# Reading an antibody interface with a Tox-PL-2 domain protein

The target is a Tox-PL-2 domain-containing protein from Cyanobacteriota, possibly just one domain of it. The site combines loops and helices, and displays several tyrosines among charged and aliphatic side chains.

Target sequence: MIPISIEQIYKLKEIIAKYKNLECVECAQAIQDYLVSQRISGKRLKLYTGSGIGRDSYIYDESVSGDAISINGRHQGIMIIIDGVEMIFDNHHPDGVTRNQWLANLLFYNKLYNGQQFQITEEAF

The binder is an antibody Fv, which starts as: VH: QVQLVQSGAEVKKPGASVKVSCKASGYTFTSYAINWVRQAPGQGLEWMGEIYALDGYTYYDEKFQGRVTMTRDTSISTAYMELSRLRSDDTAVYYCARTQGRLEPSLAYWGQGTTVTVSS VL: DIQMTQSPSFLSASVGDRVTITCRASQSVNNFLAWYQQKPEKAPKRLIYKASTLASGVPSRFSGSGSGTEFTLTISSLQPEDFATYYCQQYYRNSLTFGQGTKLEIK

This is the structural model for those sequences.
Amino acid sequence: MIPISIEQIYKLKEIIAKYKNLECVECAQAIQDYLVSQRISGKRLKLYTGSGIGRDSYIYDESVSGDAISINGRHQGIMIIIDGVEMIFDNHHPDGVTRNQWLANLLFYNKLYNGQQFQITEEAF
Amino acid sequence: QVQLVQSGAEVKKPGASVKVSCKASGYTFTSYAINWVRQAPGQGLEWMGEIYALDGYTYYDEKFQGRVTMTRDTSISTAYMELSRLRSDDTAVYYCARTQGRLEPSLAYWGQGTTVTVSS
Amino acid sequence: DIQMTQSPSFLSASVGDRVTITCRASQSVNNFLAWYQQKPEKAPKRLIYKASTLASGVPSRFSGSGSGTEFTLTISSLQPEDFATYYCQQYYRNSLTFGQGTKLEIK
């Protein structure tokens, strides 16, 4: 397991800056491709609200004001371990955010009103 | 400072279509859904459907499925409701309304209403 | 579709009275229920949301209670400006539904 360097974290920021809202899959793929090229292990985290239609198709990030960050009930991020901490990078977090804070900030209708949680799929790389 | 301003009254014949506009101001239009509610003379409120301004996704009440079309133009922050194959019992005041919050769908802000009269 | 039934359909009361309007849902809507006031020829005004949360700018004489299938709107001391029609509305599901309304007449 090769730890990520400061220079490599800076490169992640440059990669992420190329992606806009609603481009989480493309961003996650670009981050993963870079990390694989640097022989850095991580996980691709795939979130699903349980519905791709209706109110649960819209995911909001409390740390980002404005529009929904997903319109199909799905979102992705890349997790790597930095100094023993699970850090998530997605198209809205070029500086990373802890896994717990990332999940806490991501909201959808049934999470708020019925206590439903994301379905989470993790794919190691 | 949230404001919803609707188009003016319409008189239509049975079988025609009507398109009501709702111009929004005072907030980021793409962040919220717009709902449409109508009220026939002397009757209660009837929800027709909603449109999400970001992607234009719509959800219609079953009663109106097949006759109602909701659209929006994000460049002018305007939502539209079109009702086709009008009948005399479609005579009503039509309201647009915005939700309280992005994830709080109670209807906090209402337009002034648009009277649509369908008569032969 | 979740059906919402209000009672009574008409209510006559005097200024200063305590009035209660009830709303019954055909299936549970948890606490996702709003109350609206509508005066003649005006758009509705939201009074209560989440069953019991008072909307901003609404007088404290209005209160809401209930959960699941049974809800009440209470006006603790009726004022002349409270003459209006009141509607409940569920928003638990994507398809929103209103009650048929309660017309409150003074005296």

Numbering is sequential along each chain, and binder residues are marked VH or VL. Each step mutates the template, meaning the best design so far. All structures and binding outcomes here come from computation, and none from experiment.

## Step 1: VH D55V

VH Asp55, in CDR-H2, hydrogen-bonds to target Tyr58 and rests against it and Ile71. Can valine do this job?

Predicted binding is greatly reduced, and no reliable pose emerges. Valine cannot make the side-chain hydrogen bond, which probably matters here.

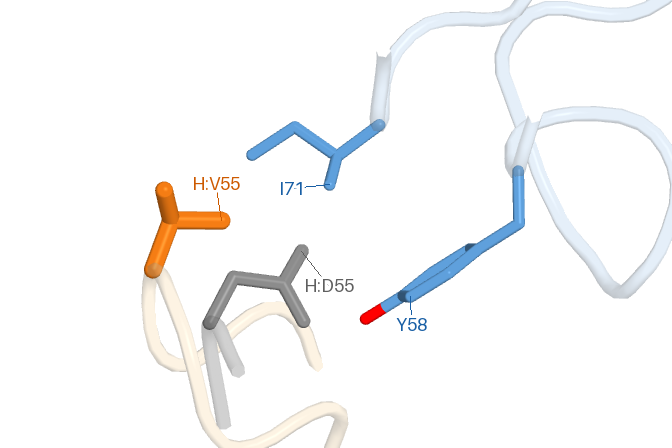
VH D55V, with the old side chain gray, the new one orange, and target Tyr58 and Ile71 blue. Here and below, any dashes link polar atoms that lie close in one sampled model; a bond that most other predictions lack is treated as absent in the text.

## Step 2: VL Y92H

VL Tyr92, in CDR-L3, only grazes target Tyr109 and Asn114. What happens with histidine?

Predicted binding is essentially unchanged, so the template stays. Histidine makes no lasting contact, and VH Asp55 stops packing against target Tyr58. The original ring apparently contributes little.

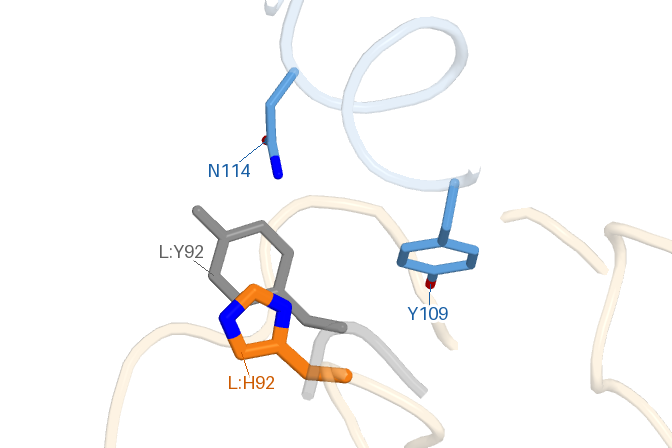
VL Y92H beside target Tyr109 and Asn114.

## Step 3: VL R93H

VL Arg93, in CDR-L3, hydrogen-bonds through its backbone to target Arg55. Does changing its side chain to histidine matter?

The mutation is predicted to impair binding, and the pose is uncertain. A backbone contact alone does not explain this; arginine may support the loop's shape.

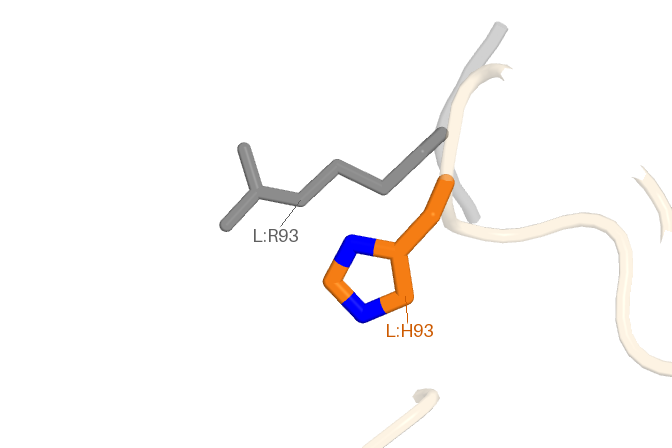
VL R93H, with no target residue near enough to draw.

## Step 4: VH R102Y

In CDR-H3, VH Arg102 lies against target Tyr60 and hydrogen-bonds to the backbone of Gly66. How does tyrosine compare?

This variant is expected to be a much weaker binder, with no dependable pose. A rigid ring probably cannot reach both partners as flexible arginine does.

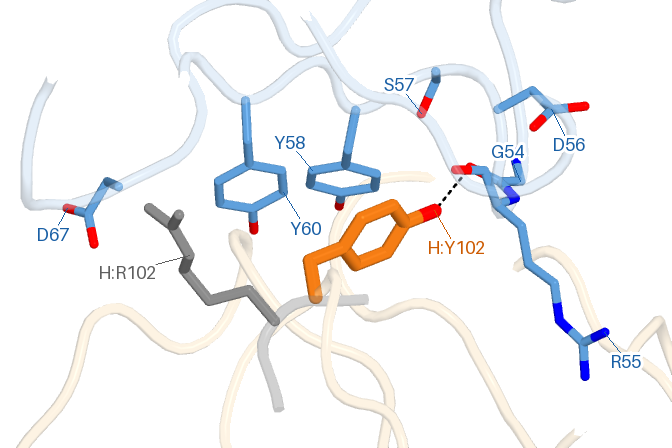
VH R102Y among target residues including Tyr58, Tyr60 and Asp67.

## Step 5: VH Y52F

VH Tyr52, in CDR-H2, leans on target Tyr58. What does removing its hydroxyl do?

Predicted binding is reduced, and the binder's placement is unclear. Since phenylalanine keeps the ring, the hydroxyl may have a polar role that the contacts do not reveal.

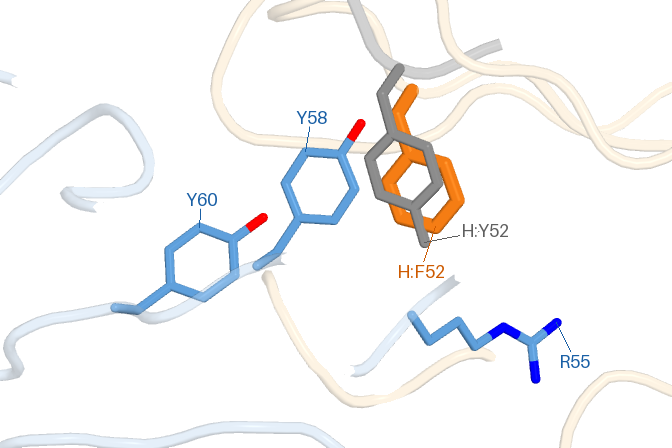
VH Y52F near target Arg55, Tyr58 and Tyr60.

## Step 6: VL Y92F

And what if VL Tyr92, lightly touching target Tyr109 and Asn114, loses its hydroxyl?

This is predicted to be harmless, with no clear gain, so the template keeps tyrosine. The phenylalanine backbone hydrogen-bonds to target Tyr109, and VH Leu54 meets target Ile71. With three rings faring alike, this position seems tolerant.

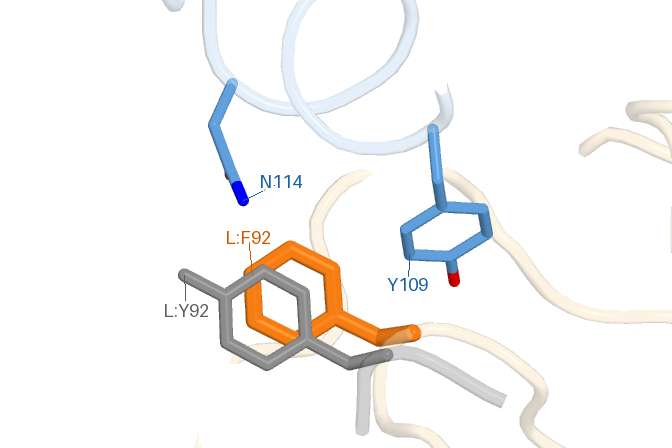
VL Y92F beside target Tyr109 and Asn114.

## Step 7: VH Y57L

VH Tyr57, in CDR-H2, brushes target Ile53, Gly54 and Tyr58. Would leucine suit this spot?

The mutation is predicted to be very harmful, and yields no convincing pose. Such light contacts do not account for so large a loss.

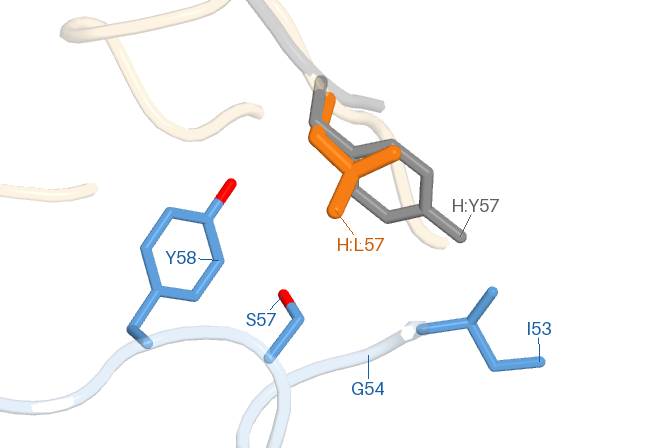
VH Y57L near target Ile53, Gly54, Ser57 and Tyr58.

## Step 8: VH Y57D

Suppose that same tyrosine, skimming target Ile53, Gly54 and Tyr58, becomes a small, charged aspartate. What follows?

Predicted binding is reduced, with the pose unresolved. Neither a greasy nor an acidic replacement serves, suggesting that the broad ring shapes this edge of the interface.

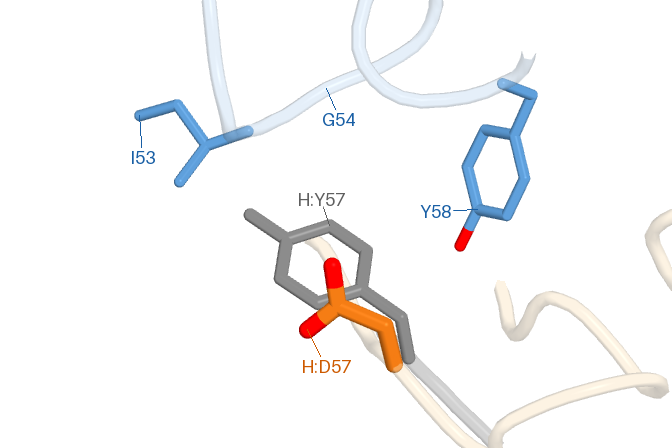
VH Y57D near target Ile53, Gly54 and Tyr58.

## Step 9: VL F32L

VL Phe32, in CDR-L1, sits against target Tyr113. What comes of trading its ring for leucine?

Predicted binding is improved, and this variant becomes the template. Leucine still contacts target Tyr113. Meanwhile target Arg55 gains hydrogen bonds from the VL Tyr92 backbone and from VL Asn94, which also packs against it. The smaller side chain may let CDR-L3 settle closer.

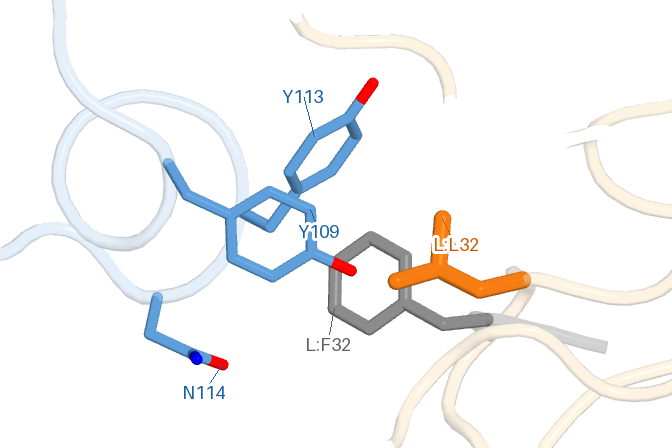
VL F32L with target Tyr109, Tyr113 and Asn114.

## Step 10: VH D55I

VH Asp55 still hydrogen-bonds to target Tyr58 and touches Ile71. How does isoleucine, with more hydrophobic surface, fare?

It is predicted to impair binding severely, leaving no trustworthy pose. As with valine, a branched hydrocarbon seems unable to replace the polar contact.

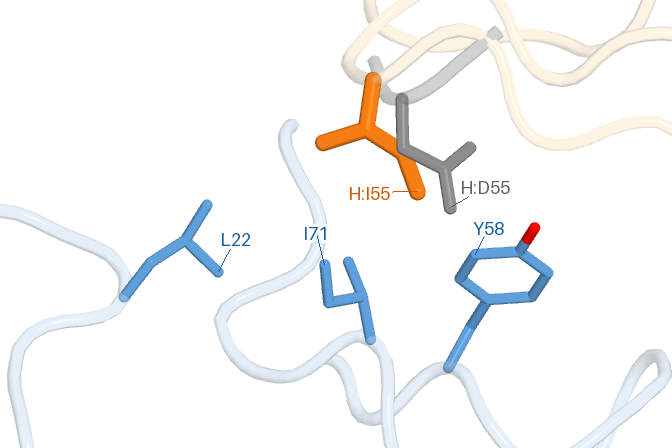
VH D55I near target Leu22, Tyr58 and Ile71.

## Step 11: VL N94E

VL Asn94, in CDR-L3, now touches and hydrogen-bonds to target Arg55. What does glutamate change?

This variant is expected to be a much stronger binder and takes over as the template. Glutamate keeps the packing and forms a salt bridge with target Arg55, the likely source of the gain. Elsewhere, VH Tyr57 settles onto target Ile53 and Gly54, the VL Tyr92 backbone bonds to target Tyr109, and VL Arg93 loses its backbone bond to target Arg55.

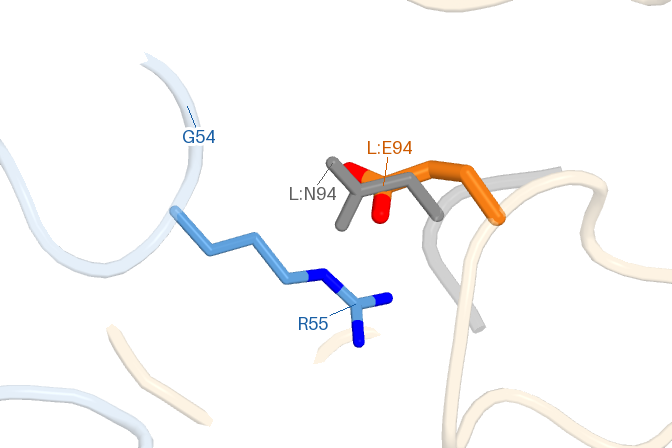
VL N94E with target Gly54 and Arg55.

## Step 12: VL L32K

VL Leu32 rests on target Tyr113. Can lysine, longer and positively charged, take its place?

Predicted binding is sharply reduced, with no well-defined pose. Both phenylalanine and leucine offer nonpolar surface here, so partly burying a charge is probably costly.

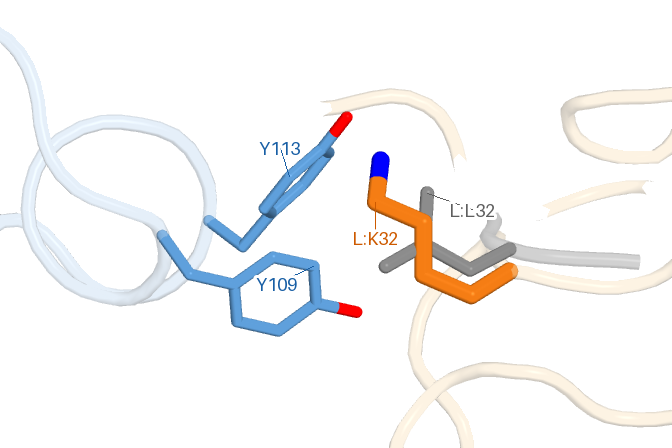
VL L32K beside target Tyr109 and Tyr113.

## Step 13: VH T30R

VH Thr30, in CDR-H1, hydrogen-bonds to target Asp67. What happens when arginine faces that acid?

The mutation is predicted to be strongly harmful. Arginine does pack against target Asp67 and form a salt bridge, but neighbouring VH Ser31 loses its contacts with target Gly66 and its own backbone's bond to Asp67. The bulky side chain probably disturbs a close fit worth more than the charge pair.

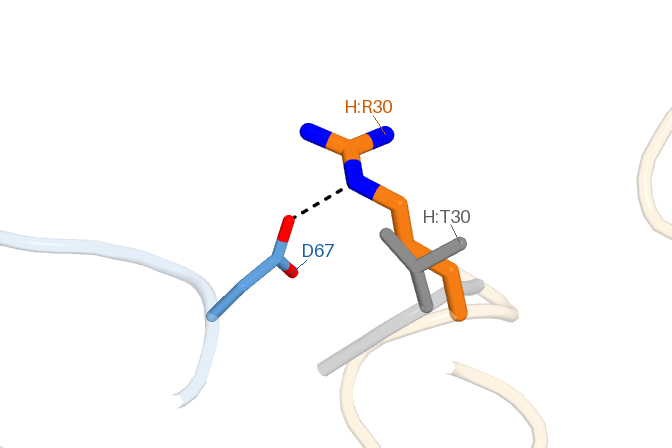
VH T30R with target Asp67.

## Step 14: VH A33Q

VH Ala33, in CDR-H1, has no consistent contact with the target. Does a longer glutamine make a difference?

It is predicted to improve binding and joins the template. Glutamine only just reaches target Tyr60. It may fill spare space, but so faint a contact leaves the gain largely unexplained.

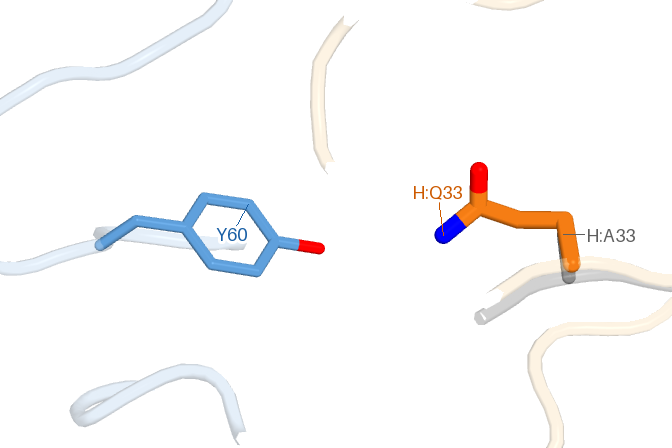
VH A33Q near target Tyr60.

## VH A33Q + VL F32L + VL N94E

The best design carries these three mutations. Its predicted binding is greatly improved over the start, and its interface is modelled with confidence.

Final sequence: VH: QVQLVQSGAEVKKPGASVKVSCKASGYTFTSYQINWVRQAPGQGLEWMGEIYALDGYTYYDEKFQGRVTMTRDTSISTAYMELSRLRSDDTAVYYCARTQGRLEPSLAYWGQGTTVTVSS VL: DIQMTQSPSFLSASVGDRVTITCRASQSVNNLLAWYQQKPEKAPKRLIYKASTLASGVPSRFSGSGSGTEFTLTISSLQPEDFATYYCQQYYRESLTFGQGTKLEIK

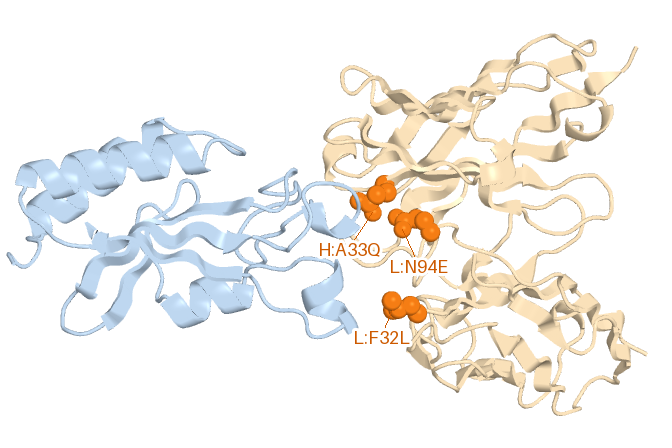
The whole final complex, with the target pale blue, the binder pale orange and side chains that differ from the start as orange spheres.

So what does this target want? In the modelled complex, CDR-H3 supplies a hydrophobic anchor: VH Leu103 nestles among target Tyr60, Leu107, Phe108, Tyr109 and Leu112, while VH Glu104 and Pro105 engage target Tyr113 and Tyr109, respectively. No step varies these three positions.

On VL, the predictions favor an acid at 94 facing target Arg55, nonpolar leucine at 32 against target Tyr113, and arginine at 93, while 92 accepts several rings. On VH, they favor arginine at 102, aspartate at 55 for target Tyr58, tyrosines at 52 and 57, glutamine at 33, and small hydroxyl-bearing residues at 30 and 31 beside target Gly66 and Asp67.

They disfavor branched hydrocarbons at VH 55, a positive charge at VL 32, removing the VH 57 ring despite its light contact, and a salt bridge at VH 30 that costs its neighbour's hydrogen bonds.